Q: What are the target and the starting design?

A: The target is a phage tail assembly protein from Pseudomonadota, possibly a single domain of it: MSEKTATIDIPLAHPISYGEKTISLLQLRRPKAGDFRGLKGMDKPFDMILDFAAALTDLTPAVIDRLDVEDMPKLIEVVSGFLGGFPATGKT

The starting design is a 93-residue minibinder: SRETRRQLLEILALLQERVSEMAEEAGITAFEVAALFDQLEEVVRRRGDSVETFRKLERILRKLAERVPDPIVDRLFERAARVIRRAIRRIES

Modelled complex:
Amino acid sequence: MSEKTATIDIPLAHPISYGEKTISLLQLRRPKAGDFRGLKGMDKPFDMILDFAAALTDLTPAVIDRLDVEDMPKLIEVVSGFLGGFPATGKT
Amino acid sequence: SRETRRQLLEILALLQERVSEMAEEAGITAFEVAALFDQLEEVVRRRGDSVETFRKLERILRKLAERVPDPIVDRLFERAARVIRRAIRRIES
């Protein structure tokens, strides 16, 4: 049985302008097992957040890098929820 | 300025330590804390001194203090806010 609404949506307080596009909502699909393999021993949690965000939104890293700093905490919160079952940091 | 950056990085390190101690109680994972503070430190180190950036940083830190109700976190936020406000005044004067 499939769910039609398979994304977690993050409204951006600061929309991203990229070329002729304006992005005001990040739509993250649920991760698949392969998405975790792409994180392959990354040490820095923030790099993992950015990589996962690009994969789950199907946006390029260049677009993700344009996110306003005020929109990052919510993205980090949401992505961290997906990663909560995986030991991601060596700092602890 | 260089002194502003130094003071903010020092306060962020103290905040990260205390927020990490309170994280489980606040419902925040260790990964989220590490990622957030990685990002905040990068903002302080790499972004230029602008009023807009300082205001955004203060707003982010205020929301963090609201998520982690703790007297030590509150005092560290107040210290950061004073440093930020002083830096804004220097730029706008």
């Amino acid at each position: 049985m499939s769910e039609k609404t398979a994304t977690i949506d993050i409204p951006l307080a600061h929309p991203i302008s990229y070329g002729e596009k304006t992005i005001s909502l990040l739509q993250l699909r649920r991760p698949k097992a392969g998405d975790f393999r792409g994180l392959k021993g990354m040490d820095k949690p923030f790099d993992m957040i950015l990589d996962f965000a690009a994969a789950l939104t199907d946006l390029t890293p260049a677009v993700i890098d344009r996110l306003d700093v005020e929109d990052m905490p919510k993205l980090i919160e949401v992505v961290s929820g997906f990663l909560g079952g995986f030991p991601a940091t060596g700092k602890t | 300025s260089r002194e502003t950056r130094r003071q903010l990085l020092e306060i962020l390190a103290l905040l990260q330590e205390r927020v990490s101690e309170m994280a489980e109680e606040a419902g925040i994972t260790a990964f989220e804390v590490a990622a957030l503070f990685d990002q905040l430190e990068e903002v302080v180190r790499r972004r230029g001194d602008s009023v807009e950036t300082f205001r955004k940083l203060e707003r982010i830190l205020r929301k963090l203090a609201e998520r982690v109700p703790d007297p030590i976190v509150d005092r560290l936020f107040e210290r950061a806010a004073r440093v930020i406000r002083r830096a804004i005044r220097r730029i706008e004067s």

The structures here are models, and every effect on binding is a prediction drawn from them, not a measurement.

Q: How does the binder sit?

A: Its second helix lays Phe31, Ala34, Ala35, Leu36 and Gln39 along a largely nonpolar target surface that includes Pro45, Phe46, Ile49, Met72, Pro73 and Ile76. From its third helix, Ile60 rests on the target's Val69, Glu70 and Pro73, while Lys56 and Arg59 form salt bridges with the target's Asp68 and Glu70, respectively.

Q: What happens on changing the binder's phenylalanine 31 to tyrosine?

A: Computed binding goes down. Phe31 nestles among the target's Pro45, Met48, Ile49, Ser80 and Leu83. Tyrosine trades Ser80 for Met42 and hydrogen-bonds to the Pro45 backbone, but the binder's Ala34 loses Pro45 and its Ala35 loses Ile49. Accommodating the hydroxyl may nudge the helix out of place.

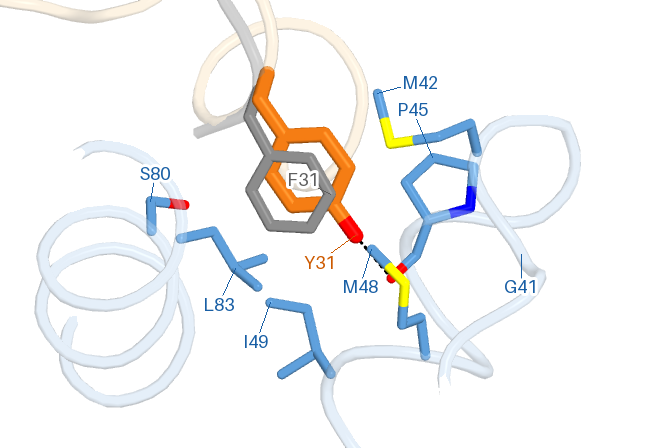
Phenylalanine 31 to tyrosine near the target's Met42, Pro45, Met48 and Ile49, with the old side chain gray, the new one orange and target residues blue. Only one of the repeated predictions is pictured each time, with dashes for its possible hydrogen bonds; the text counts only contacts that most of the models share.

Q: And leucine 36 to valine with isoleucine 60 to threonine?

A: The pair is predicted to diminish binding sharply, and no reliable bound arrangement emerges. Both original residues touch the target's Pro73, and Ile60 also covers Val69 and Glu70. Shorter side chains could leave that surface poorly covered, though neither substitution can be blamed separately.

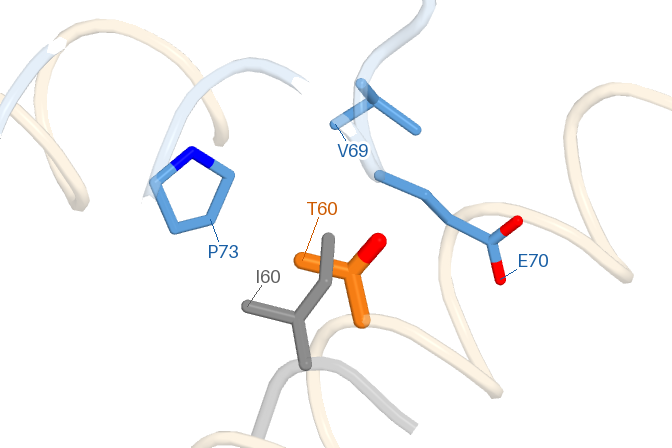
Isoleucine 60 to threonine beside the target's Val69, Glu70 and Pro73.

Q: What about alanine 34 to methionine with lysine 56 to tyrosine?

A: Computed binding goes far down, leaving the binder's placement uncertain. Ala34 lies against the target's Pro45, where methionine may be too bulky, and tyrosine cannot reproduce the salt bridge from Lys56 to the target's Asp68. Either or both could matter.

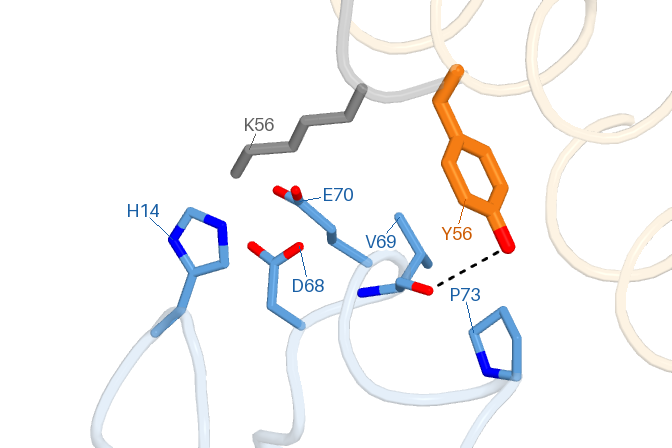
Lysine 56 to tyrosine with the target's His14, Asp68, Val69 and Glu70.

Q: How does glutamate 32 to glutamine fare alongside leucine 36 to alanine?

A: This design is predicted to diminish binding greatly and has no dependable docked position. Glutamine would remove a negative charge near the target's Glu77, while alanine gives up most of the side chain that meets the target's Pro73. Any benefit from easing the repulsion is hidden in the combination.

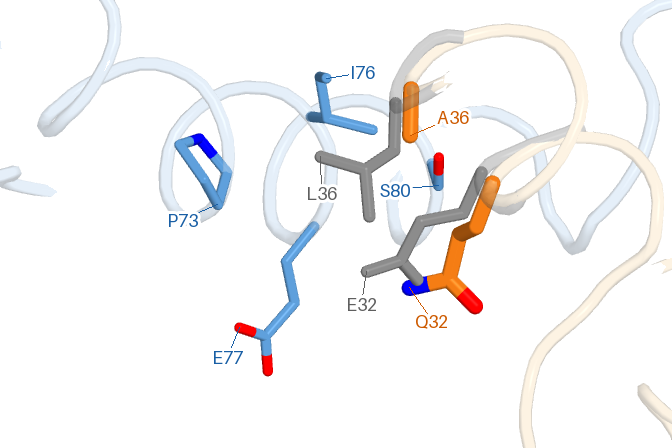
Glutamate 32 to glutamine and leucine 36 to alanine near the target's Pro73, Ile76, Glu77 and Ser80.

Q: What does arginine 67 to glutamate do?

A: It sends computed binding down. Arg67 only grazes the target's Glu77, but the substitution puts a negative charge next to that acid, so repulsion is the likely cost.

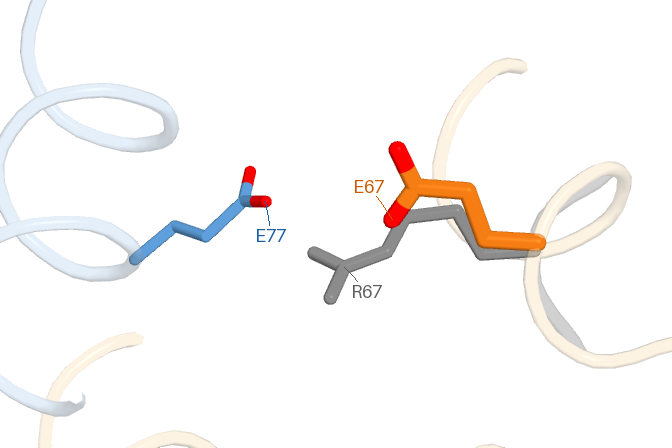
Arginine 67 to glutamate next to the target's Glu77.

Q: And isoleucine 60 to glycine?

A: Computed binding goes down steeply, and the model cannot place the binder with confidence. Glycine has no side chain to cover the target's Val69, Glu70 and Pro73, and it may also loosen the helix. As a lone substitution, it shows that this position matters in its own right.

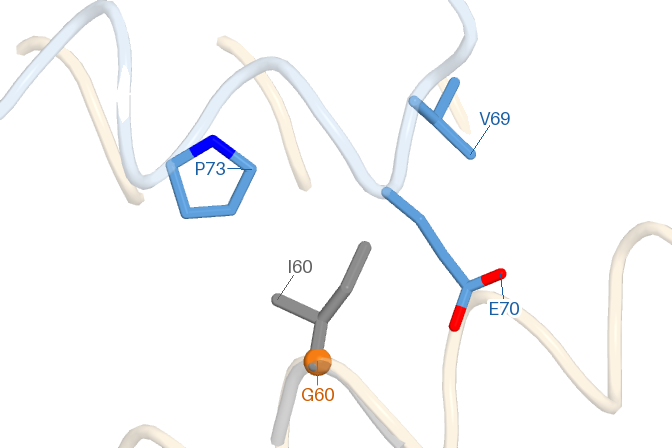
Isoleucine 60 to glycine, laid onto the earlier design's pose, with the target's Val69, Glu70 and Pro73.

Q: What comes of glutamate 42 to arginine?

A: It is predicted to boost binding. Glu42 has no consistent partner on the target, whereas arginine lies against the target's Phe46 and forms a salt bridge with Asp47. A long side chain with a positive tip seems well suited to an aromatic ring beside an acid. This design becomes the current lead.

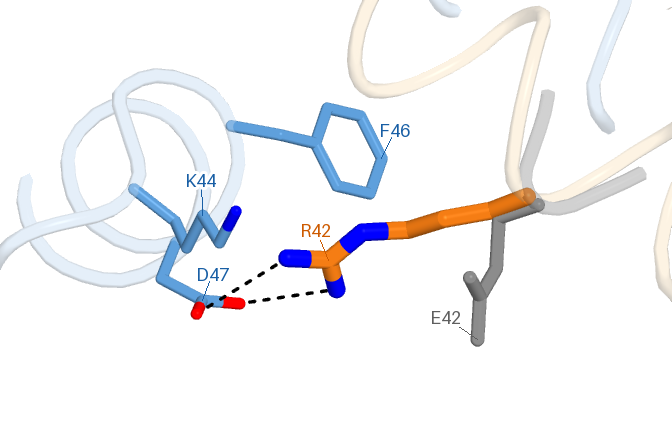
Glutamate 42 to arginine by the target's Lys44, Phe46 and Asp47.

Q: From there, what about arginine 42 to leucine with lysine 56 to leucine?

A: Computed binding goes down heavily, with no trustworthy model of the complex. Leucine can offer nonpolar contact but cannot pair with the target's Asp47 or Asp68. Losing those salt bridges is a plausible cause, though their separate shares are unknown.

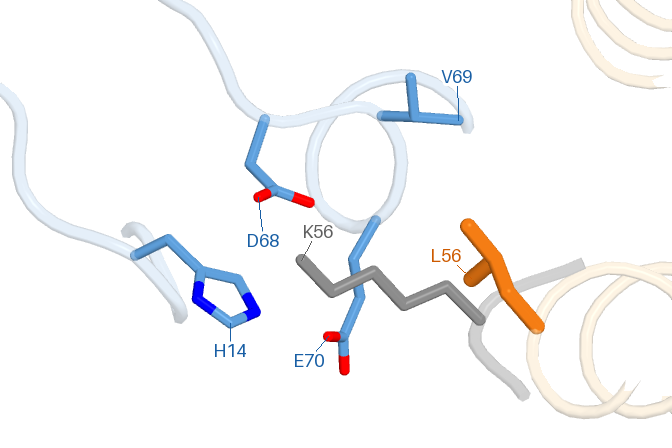
Lysine 56 to leucine with the target's His14, Asp68, Val69 and Glu70.

Q: And aspartate 38 to serine with arginine 59 to lysine?

A: Together they are predicted to diminish binding. In the current lead, Asp38 touches the target's Phe46 and hydrogen-bonds to its backbone, while serine hardly reaches it. Lys59 keeps the salt bridge to the target's Glu70. The contacts therefore point toward position 38, but the design does not isolate it.

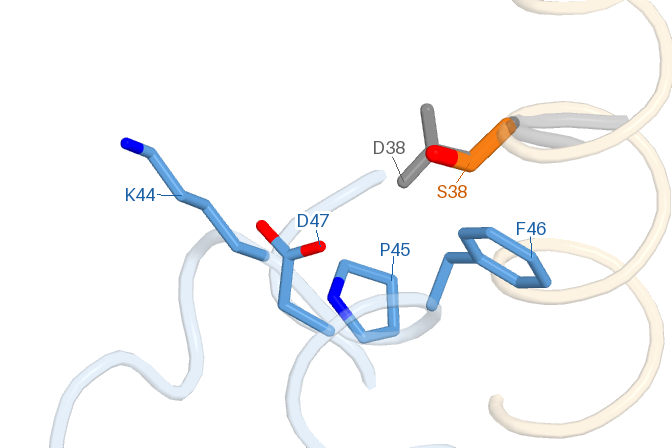
Aspartate 38 to serine near the target's Lys44, Pro45, Phe46 and Asp47.

Q: What is the effect of serine 50 to aspartate?

A: Computed binding stays about level. The position is in a binder loop, and neither side chain makes lasting contact with the target. The current lead keeps its serine.

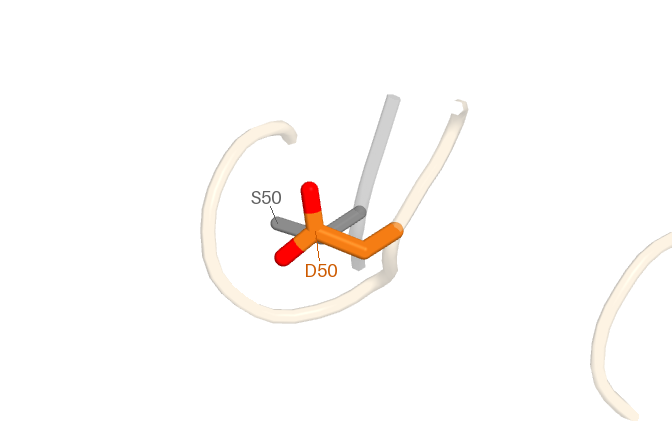
Serine 50 to aspartate, with no target residue close enough to draw.

Q: How about glutamine 39 to proline with arginine 59 to tryptophan?

A: A large drop in computed binding follows, and the bound arrangement becomes unclear. Gln39 touches the target's Phe46 and Met72 and hydrogen-bonds to the Val69 backbone. Proline could distort the helix there, and tryptophan forfeits the charge that pairs with the target's Glu70. The two effects cannot be separated.

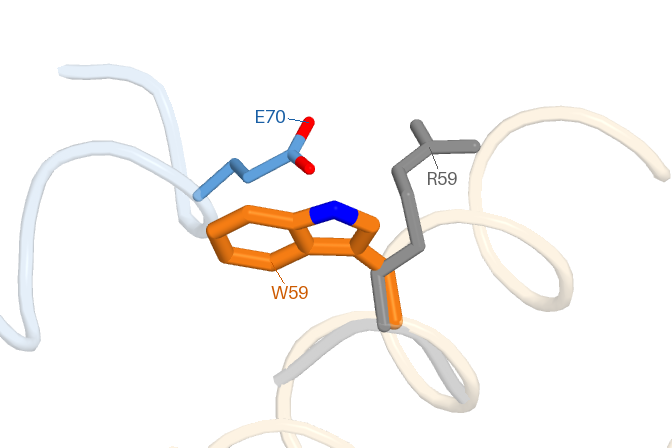
Arginine 59 to tryptophan, laid onto the earlier design's pose, with the target's Glu70.

Q: What happens with leucine 36 to glutamine and valine 43 to tryptophan?

A: Computed binding goes up. Gln36 keeps leucine's contact with the target's Pro73, adds a hydrogen bond to its backbone and reaches Ile76. Trp43 meets the target's Val69, as valine does. Elsewhere, the binder's Gln39 now touches Ile76 and its Arg67 settles against Glu77. The hydrogen bond is an appealing explanation, but the gain belongs to the pair, and both carry forward in the current lead.

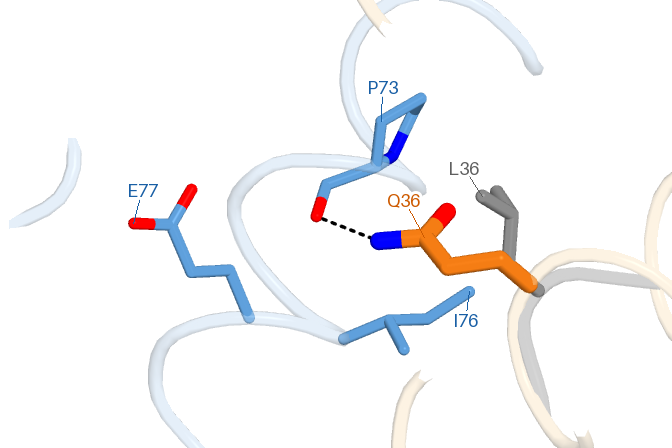
Leucine 36 to glutamine with the target's Pro73, Ile76 and Glu77.

Q: And alanine 34 to leucine?

A: This is predicted to diminish binding severely. Leucine still touches the target's Pro45, but the binder's Ala35 loses the target's Ile49. That small change hardly explains so large a drop, though the added bulk may keep the helix from sitting close.

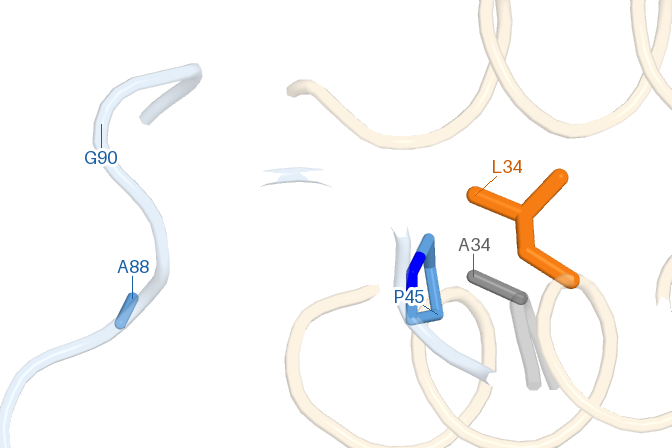
Alanine 34 to leucine near the target's Pro45, Ala88 and Gly90.

Q: What about glutamine 36 to asparagine?

A: Down goes computed binding, by a wide margin. Asparagine keeps the target's Ile76 but loses Pro73, hydrogen bond included. The binder's Gln39 slips off Ile76 and its Arg67 loses a salt bridge with Glu77, although Ala35 gains Ile76 and Asp38 gains Pro45. The same amide, one carbon shorter, apparently cannot reach its partner.

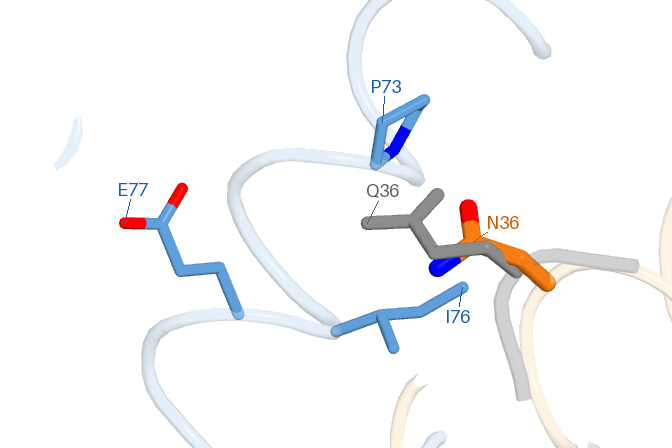
Glutamine 36 to asparagine with the target's Pro73, Ile76 and Glu77.

Q: How does glutamine 39 to phenylalanine do with tryptophan 43 to valine?

A: The combination is predicted to boost binding and becomes the current lead. Phe39 retains the target's Phe46, Met72 and Ile76 and extends to Val69 and Pro73, while the binder's Asp38 gains Pro45. The restored Val43 only brushes Val69. The ring probably fills this nonpolar hollow better than an amide, although the change at 43 may contribute.

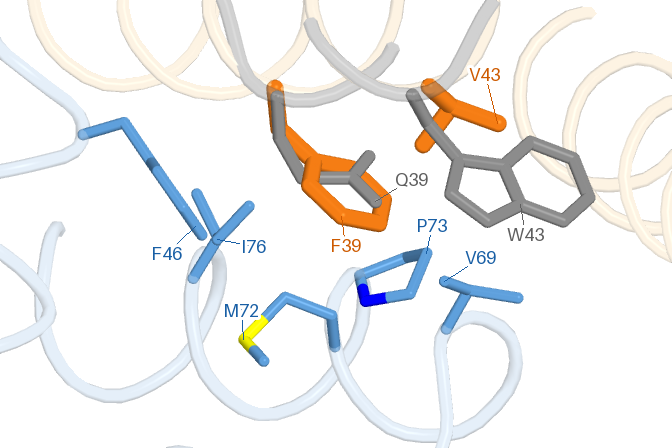
Glutamine 39 to phenylalanine and tryptophan 43 to valine among the target's Phe46, Val69, Met72, Pro73 and Ile76.

Q: And alanine 35 to valine with glutamine 36 to methionine?

A: Computed binding goes down substantially. Valine adds the target's Phe46 and Ile76 to alanine's Pro45 and Ile49. Methionine keeps Pro73 and Ile76 but lacks the backbone hydrogen bond. The binder's Phe31 and Ala34 both lose Pro45, and its Arg67 loses the salt bridge to Glu77. Crowding at 35, the missing bond, or both may be responsible.

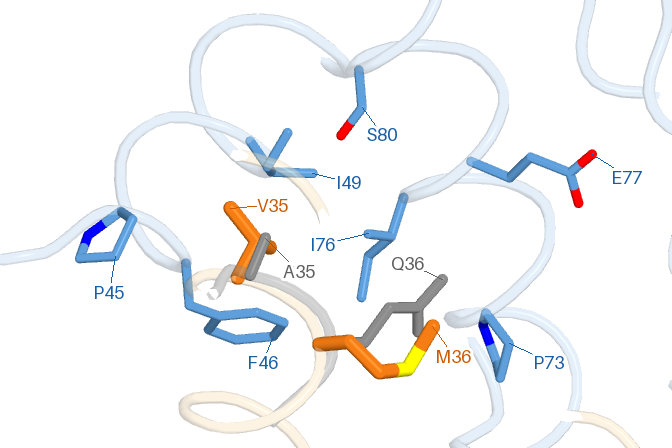
Alanine 35 to valine and glutamine 36 to methionine near the target's Pro45, Phe46, Ile49, Pro73 and Ile76.

Q: Which design is best overall?

A: The one combining leucine 36 to glutamine, glutamine 39 to phenylalanine and glutamate 42 to arginine. Its computed binding is far above the starting design's, and its interface is modeled with confidence.

Its sequence is: SRETRRQLLEILALLQERVSEMAEEAGITAFEVAAQFDFLERVVRRRGDSVETFRKLERILRKLAERVPDPIVDRLFERAARVIRRAIRRIES

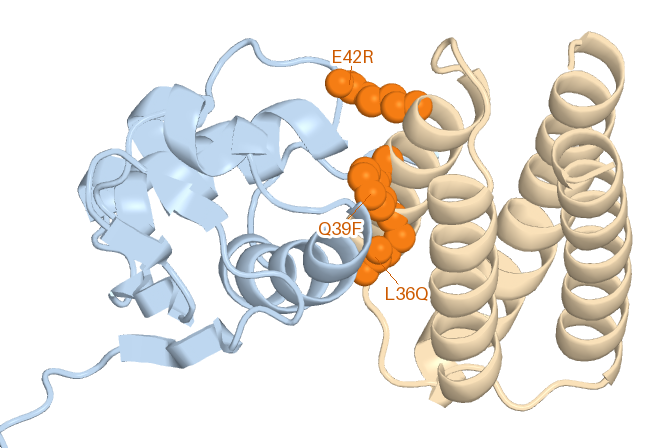
The whole final complex, with the target pale blue, the binder pale orange and side chains that differ from the start as orange spheres.

Q: What does this target want from a binder?

A: The predictions favor a close-fitting nonpolar center, with binder phenylalanines at 31 and 39, isoleucine at 60, and small alanines at 34 and probably 35. They favor side chains that reach the target's backbone: Gln36 to Pro73 and Asp38 to Phe46. Around these, they favor positive charges facing the target's acids: Arg42 to Asp47, Lys56 to Asp68, Arg59 to Glu70 and Arg67 to Glu77. The evidence at 35, 38, 39, 56 and 59 comes only from paired substitutions, so it is less certain.

In the binder, the predictions argue against a hydroxyl on the ring at 31, bulk at 34, shorter side chains at 36 or 60, and negative charge at 42 or 67.